# A nanobody against a GIY-YIG nuclease family protein

The starting design was a nanobody (VHH) modelled against a GIY-YIG nuclease family protein, where it lay across a helix, a neighbouring strand and the adjoining loops. All structures and binding changes described here were computed, not measured in the lab.

Target sequence: MSSYERIIGVAFRHEDKGVYSLLAPARHGQVLRLVIGCYPDDRDAAHKGEQGFITDRARFVTREEAREIVAWEMQRTTAVKLEHYPRLMNHSSHGFEPSHHATQIFSEDLW

Starting nanobody: QVQLQESGGGLVQPGGSLRLSCIASGRISSSYVLGWFRQVPGKERTFVSGISDGGGILYYVNSVKGRFTISRDRAKNTVYLQMNSLKPEDTAVYYCAAIDLDTGTRYWGQGTQVTVSS

Predicted complex (target, then binder):
Amino acid sequence: MSSYERIIGVAFRHEDKGVYSLLAPARHGQVLRLVIGCYPDDRDAAHKGEQGFITDRARFVTREEAREIVAWEMQRTTAVKLEHYPRLMNHSSHGFEPSHHATQIFSEDLW
Amino acid sequence: QVQLQESGGGLVQPGGSLRLSCIASGRISSSYVLGWFRQVPGKERTFVSGISDGGGILYYVNSVKGRFTISRDRAKNTVYLQMNSLKPEDTAVYYCAAIDLDTGTRYWGQGTQVTVSS
């Protein structure tokens, strides 16, 4: 094993058109505008799917799965958190806690 | 405002290849996606593939997956669509597009004809 899985960007998994992603520091609003831009004849395109994240293994993950991935990384040194998720340290002195947000994580939490 | 100029279209036999280019000029001061749409006469313009400023590949429609490759030369502000194993069903006018990720505004090129015929 070379490394732990890492969140690298935001994503939207459309129900039948595939996964649309933008690398950090993009936010979910931008990926939704991208989806709308790709489907000019479908005014509801950005509502026909699920917001989530993309990992360095090219895998779409939900906000809940991303929360767990980040939690696993938090068991590493602070340097990993600062390198990958610059805003995570701004939430608390201990960074991200599993119970701080109910079950989800947002791009604003990370970068 | 962005100006888009396509090139590289033409007539090709089935199984052949073409490389489309799109040069973007003008003010590109925010986040943009550059990409390709295509249009068959009498039908709507449909998304083919796109690439962001960071170089992430956004999507390929299933009909072109594995045959088309999008890439970007950031220094020249140019996006390329390498089209391999071309089929008659790929015959269309191909449009370069820019999508402003902050406003949602779309910009279009003039289109370049691709014709796949024996």
């Amino acid at each position: 094993m070379s490394s732990y899985e890492r969140i690298i960007g935001v994503a939207f998994r459309h129900e039948d058109k595939g996964v649309y992603s933008l690398l950090a520091p993009a936010r979910h609003g931008q990926v939704l505008r991208l989806v709308i831009g790709c489907y000019p004849d479908d005014r509801d395109a950005a509502h026909k799917g699920e917001q989530g994240f993309i990992t360095d293994r090219a895998r779409f993950v939900t906000r809940e799965e991303a929360r767990e991935i980040v939690a696993w990384e938090m068991q590493r040194t602070t340097a990993v958190k600062l390198e990958h998720y610059p805003r995570l340290m701004n939430h608390s002195s201990h960074g991200f806690e599993p119970s701080h947000h109910a079950t989800q994580i947002f791009s604003e939490d990370l970068w | 405002q962005v100006q888009l100029q396509e090139s590289g279209g033409g007539l090709v036999q089935p199984g052949g290849s073409l490389r489309l280019s799109c040069i973007a000029s003008g003010r590109i001061s925010s986040s943009y996606v550059l990409g390709w749409f295509r249009q068959v006469p009498g039908k709507e313009r449909t998304f083919v593939s796109g690439i962001s400023d960071g170089g992430g590949i956004l999507y390929y429609v299933n009909s072109v997956k594995g045959r088309f490759t999008i890439s970007r030369d950031r220094a020249k502000n140019t996006v390329y669509l390498q089209m391999n194993s071309l089929k008659p069903e790929d015959t269309a006018v191909y449009y370069c597009a820019a999508i402003d990720l902050d406003t949602g505004t779309r910009y279009w090129g003039q289109g370049t004809q691709v014709t796949v015929s024996s």

Residues were numbered sequentially along each chain, without an antibody numbering scheme. The target helix presented Q30, R33, L34, I36, G37 and C38. From the binder's CDR3, L101 rested against target L22, Q30 and L34 and made a backbone hydrogen bond to R33. Binder I99 covered target G37, and binder R106 lay along G37 and P40. Binder D102 and, from CDR1, S31 were hydrogen-bonded to target Q30.

Binder V33 in CDR1 and L58 in CDR2 both touched target L34, while binder Y59 lay against target K17, G18 and Y20, with a hydrogen bond to the K17 backbone. From the framework, F37 met target C38, F47 met Y20 and C38, and E44 sat against the target's similarly charged D41. Each trial was built on the working design, meaning the best one up to that point, and compared with it.

## CDR3 and the target helix

In trial 1, the replacement G104A in CDR3 gave a gain in predicted affinity. The glycine had only grazed target R33, whereas alanine settled against both R33 and I36. Its methyl group probably filled a small space between the isoleucine and the aliphatic stem of the arginine, and it may also have stiffened the loop. Binder E44 lost its packing against target D41, as did binder Y59 against G18. A104 was carried forward.

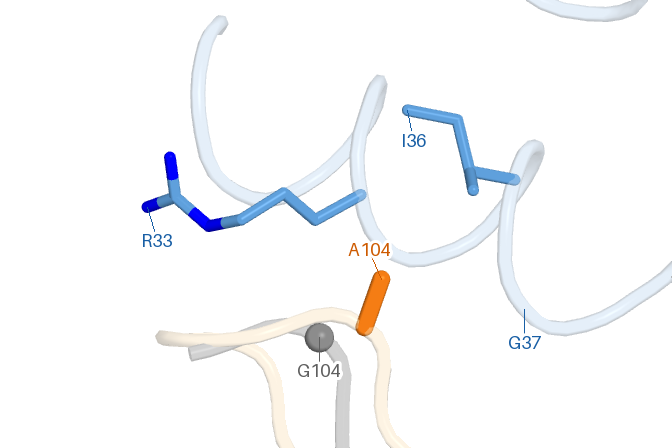
G104A beside target R33, I36 and G37, with the old side chain in gray, the new one in orange and target residues in blue. Here and below, any dashes link polar atoms that lie close in one sampled model; a bond that most other predictions lack is treated as absent in the text.

Trial 2 combined V33L in CDR1 with A104N and R106L in CDR3. Basically, the set pushed predicted binding sharply downward. Binder V33 had touched target L34, A104 had met R33 and I36, and R106 had lain over G37 and P40 while hydrogen-bonding to the I36 backbone. The variant could not be placed reliably on the target, so there were no new contacts to read, and this trial could not separate the replacements. None was kept.

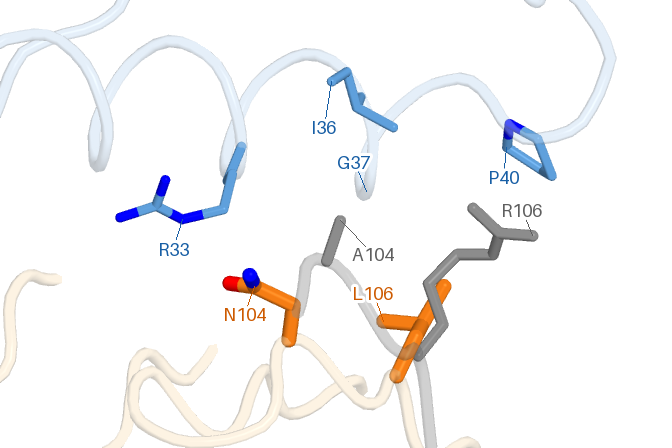
A104N and R106L laid onto the earlier design's pose, with target R33, I36, G37 and P40.

For A104N alone, in trial 3, predicted affinity was far lower than that of the working design. Alanine's fit against target R33 and I36 gave way to a complex with no dependable arrangement. Asparagine is larger and more polar, and probably suited this tight, partly nonpolar spot poorly. This replacement was enough to produce a loss like the previous one, although that did not show V33L or R106L to be harmless. Alanine stayed.

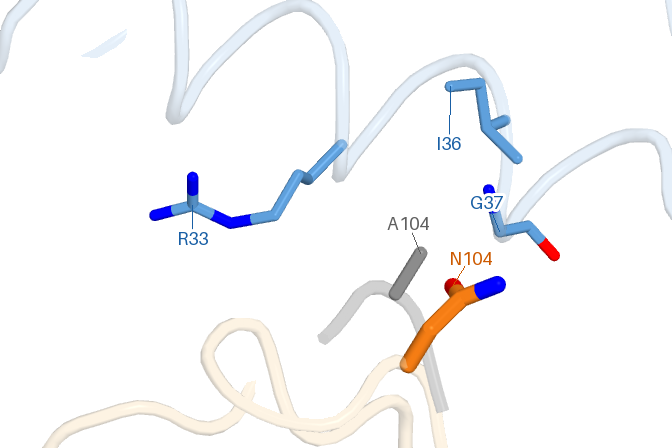
A104N with target R33, I36 and G37.

In trial 4, V33L, L58I and R106Y together led to a large loss of predicted affinity. Binder V33 and L58 had shared target L34, and L58 had also touched L22 and formed a backbone-to-backbone hydrogen bond with S21. Binder R106 had bonded to the I36 backbone near the end of the helix. No trustworthy pose emerged for the variant. Reshaping the aliphatic side chains or exchanging a flexible arginine for a rigid ring could each have been responsible, and the set was dropped.

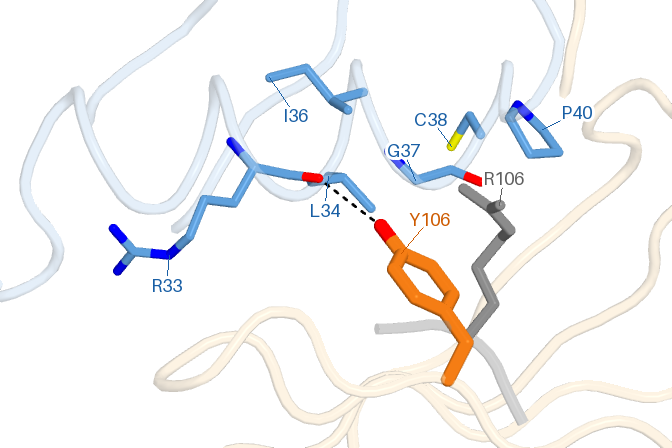
R106Y with target R33, L34, I36, G37, C38 and P40.

In trial 5, D102N in CDR3 pushed predicted binding upward. In the working design, the aspartate had made a backbone hydrogen bond to target R33, whereas the asparagine hardly reached that residue. Elsewhere, binder Y59 regained its contact with target G18. The replacement removed a negative charge with little change in size, but the contacts did not explain why this helped next to an arginine. N102 joined A104 in the working design.

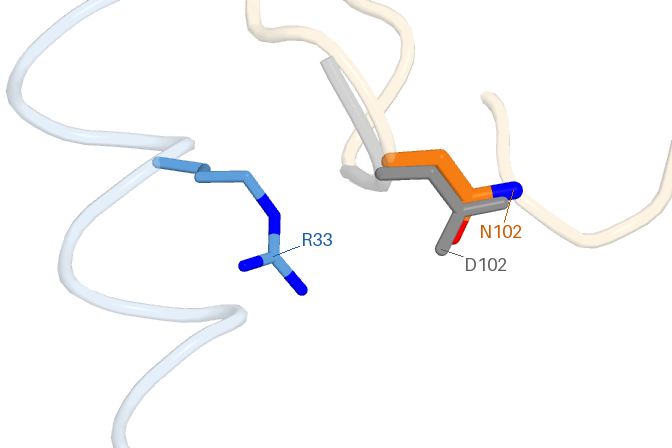
D102N beside target R33.

## CDR2, the target strand and the end of the helix

With G56T in CDR2, in trial 6, expected affinity for the target was lower than the working design's. Glycine had only brushed L23 on the target strand, and threonine packed against it, so the added contact did not account for the result. Glycine can adopt backbone angles that a beta-branched residue resists, and the loop may have needed that freedom. G56 was retained.

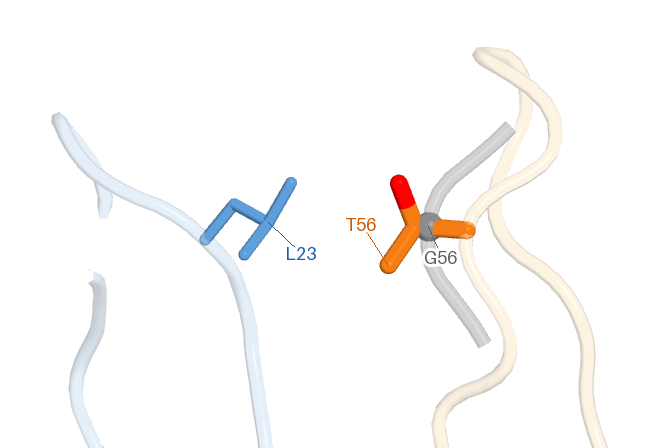
G56T beside target L23.

Trial 7 made the CDR3 replacement I99V, which brought a large loss in predicted affinity. Isoleucine had covered target G37, and with valine the nanobody had no well-defined position. A glycine leaves a hollow on the surface of a helix, which the partner must reach into. Valine, only one carbon smaller, may have been too short to do so. The working design kept I99.

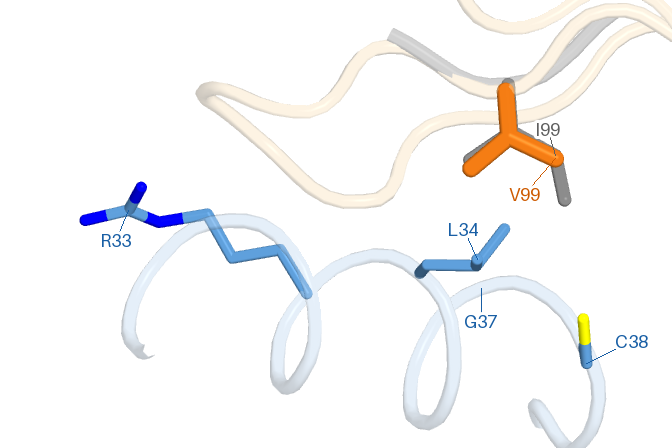
I99V with target R33, L34, G37 and C38.

Trial 8 introduced Y59R in CDR2. Basically, it drove modelled binding far downward. The tyrosine had spread over target K17, G18, V19 and Y20 and hydrogen-bonded to the K17 backbone. Arginine gave this up for a hydrogen bond to the backbone of target A58, and binder L58 lost its backbone pairing with target S21. Hydrogen bonds gained from binder N102 to target R33 and from binder R106 to I36 apparently could not make up for the ring's broad packing. Tyrosine stayed.

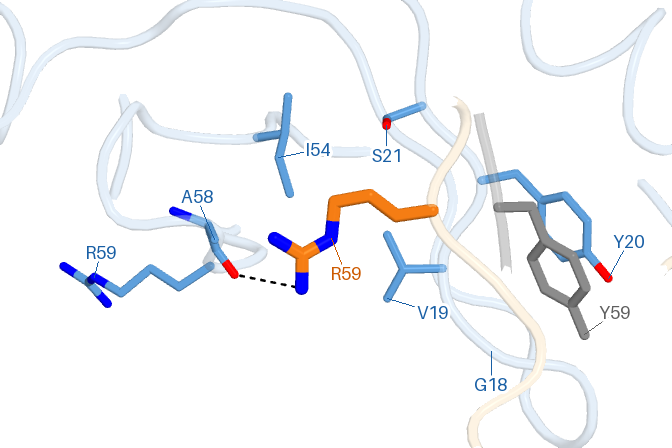
Binder Y59R with the target's G18, V19, Y20, S21, I54, A58 and R59.

For the trial 9 variant, carrying S29N in CDR1 with I57F and L58T in CDR2, predicted affinity was higher than the working design's. Binder position 29 made no lasting target contact before or after. Binder I57 had scarcely met target S21, but phenylalanine lay across S21, L22, L23 and I54. Threonine at binder position 58 had no stable contact, giving up leucine's packing against target L22 and L34 and its backbone bond with S21.

The surrounding interface shifted too. Binder V33 picked up target L34, F37 picked up P40, and F47 exchanged Y20 for Y39. Binder E44 was no longer close to the like charge of target D41, and binder Y59 lost its bond to the K17 backbone. The new ring on a largely nonpolar patch was a plausible source of the gain, but no variant isolated it. All three replacements were carried forward.

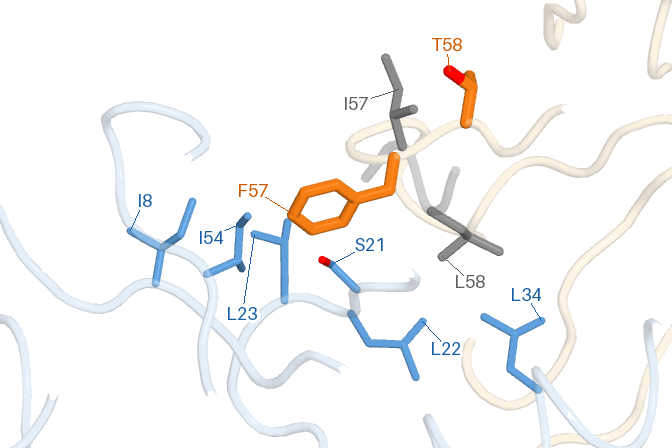
I57F and L58T with target I8, S21, L22, L23, L34 and I54.

In trial 10, Y59Q produced a large drop in predicted affinity. By then the binder's tyrosine lay against target Y20 and L34 and hydrogen-bonded to the S21 backbone. Glutamine kept only the Y20 contact. Like arginine, it could form hydrogen bonds but had no aromatic ring, which suggested that this position needed a broad, rigid surface as well as a polar tip. The replacement was not kept.

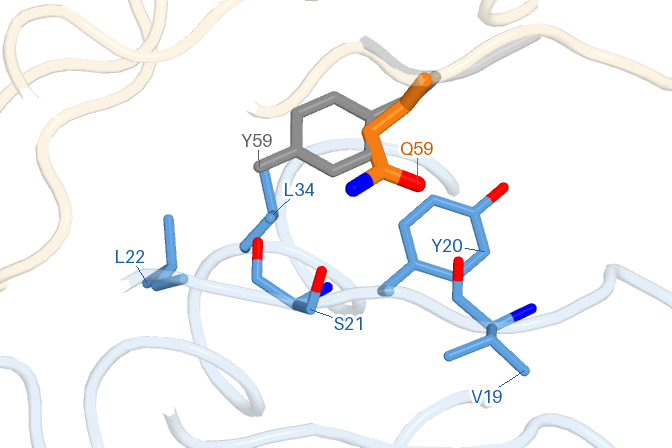
Y59Q with target V19, Y20, S21, L22 and L34.

## Around target L22 and L34

With L101R in CDR3, in trial 11, computed affinity was far below that of the working design. Leucine had nestled among target L22, Q30 and L34, with a backbone hydrogen bond to R33. The arginine variant had no reliable docked position. It would probably have put a long, charged side chain against two leucines and near the positive charge of target R33. L101 remained.

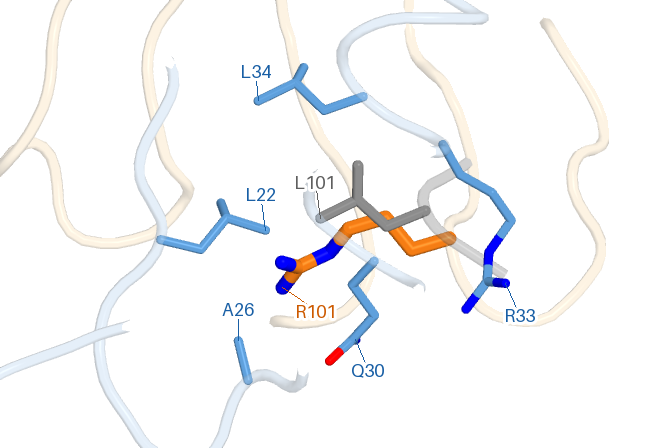
L101R laid onto the earlier design's pose, with target L22, A26, Q30, R33 and L34.

In trial 12, V33Y in CDR1 pushed predicted binding steeply downward. Valine had touched only target L34, and tyrosine reached both L22 and L34. However, binder Y59 lost its own hold on L34, binder F47 lost target Y39, and binder E44 returned to the negatively charged D41. The large ring seemed to have won its extra contact by crowding its neighbours and shifting the nanobody. Valine was retained.

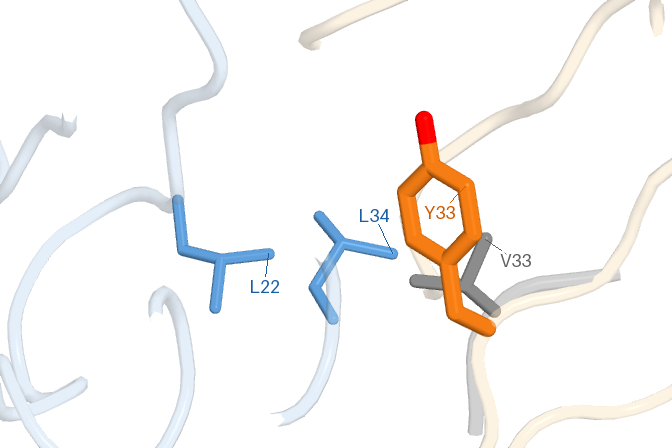
V33Y with target L22 and L34.

Trial 13 combined Y59L, L101Y and A104D, and the result was a large loss of predicted affinity. Binder Y59 had bridged target Y20 and L34, L101 had sat among L22, Q30 and L34, and A104 had met R33 and I36. The new complex was too uncertain to interpret. The loss was consistent with earlier replacements at all three positions, but it could not be assigned to any one of them. The working design was unchanged.

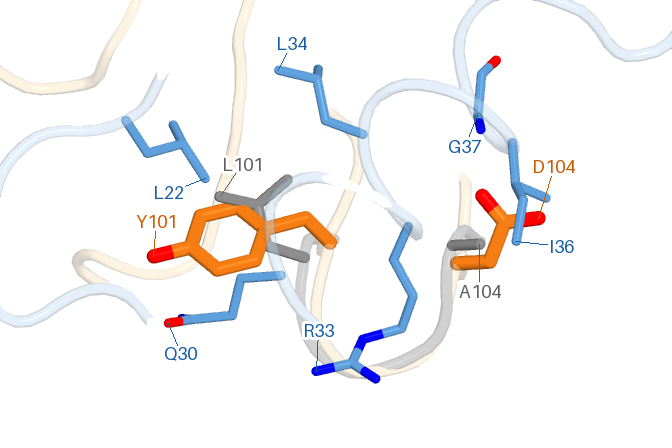
L101Y and A104D laid onto the earlier design's pose, with target L22, Q30, R33, L34, I36 and G37.

Trial 14 brought together F57L, L101D and N102S. Basically, these sent expected binding far downward. Binder F57 had covered target S21 to L23 and I54, L101 had packed between strand and helix, and both L101 and N102 had made backbone hydrogen bonds to target R33. No convincing pose was found for the variant. A smaller side chain on the strand and a charge beside the target's leucines were both possible causes, and the set was discarded.

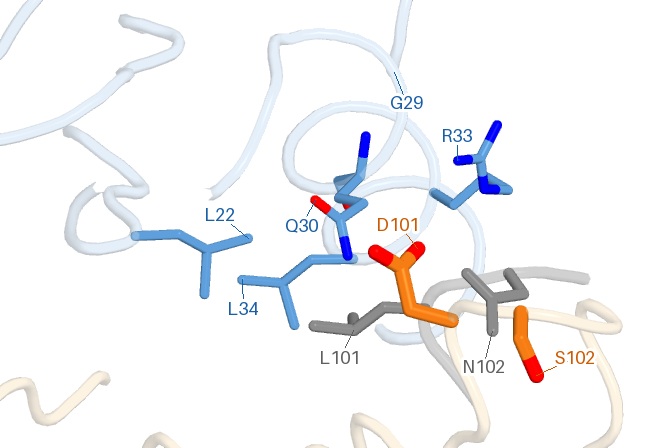
L101D and N102S laid onto the earlier design's pose, with target L22, G29, Q30, R33 and L34.

For S52A in CDR2, in trial 15, predicted affinity was similar to the working design's. Serine and alanine each made only glancing contact with target L22, so the hydroxyl group apparently contributed little to the interface. The working design kept serine.

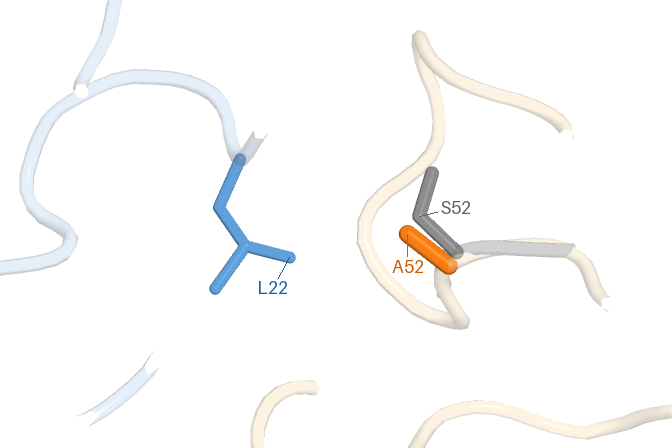
S52A beside target L22.

In trial 16, L101D alone gave a large loss in predicted affinity. Leucine had fitted against target L22, Q30 and L34, whereas the aspartate variant could not be positioned with any certainty. Since both positive and negative side chains had fared badly here, the likelier explanation was lost nonpolar packing and the cost of burying a charge of either sign. Leucine stayed.

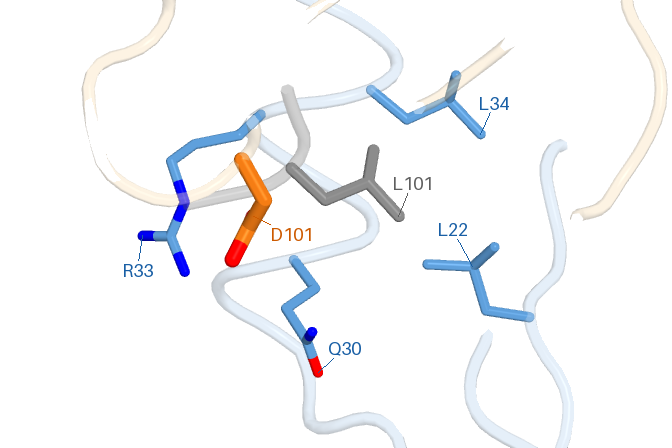
L101D with target L22, Q30, R33 and L34.

## The interface as a whole

The best design overall was the one from trial 9, which carried S29N, I57F, L58T, D102N and G104A. Its predicted binding was far better than that of the starting design, and its interface was modelled with confidence.

Final nanobody: QVQLQESGGGLVQPGGSLRLSCIASGRINSSYVLGWFRQVPGKERTFVSGISDGGGFTYYVNSVKGRFTISRDRAKNTVYLQMNSLKPEDTAVYYCAAIDLNTATRYWGQGTQVTVSS

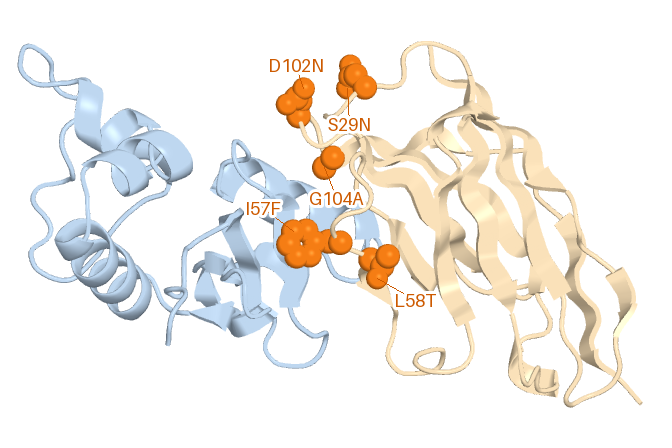
The whole final complex, with the target in pale blue, the binder in pale orange and the side chains that differ from the start as orange spheres.

Along the target helix, the predictions favored closely fitted nonpolar side chains in CDR3: leucine at 101 against target L22, Q30 and L34, isoleucine at 99 over G37 and C38, and alanine at 104 against R33 and I36. They preferred neutral asparagine to aspartate at binder position 102. Binder R106 hydrogen-bonded to the backbone of target I36 and G37, and framework F37 and F47 covered target C38 to P40, although none of these three was tested alone.

Along the target strand, they favored aromatic residues in CDR2. Binder Y59 supplied both packing and a hydrogen bond to the S21 backbone, and binder F57 covered S21 to L23 and I54, though its benefit was seen only together with N29 and T58. They disfavored charge at binder position 101, a larger polar residue at 104, shortening at 99, tyrosine in place of the compact valine at 33, threonine at 56 and loss of the ring at 59.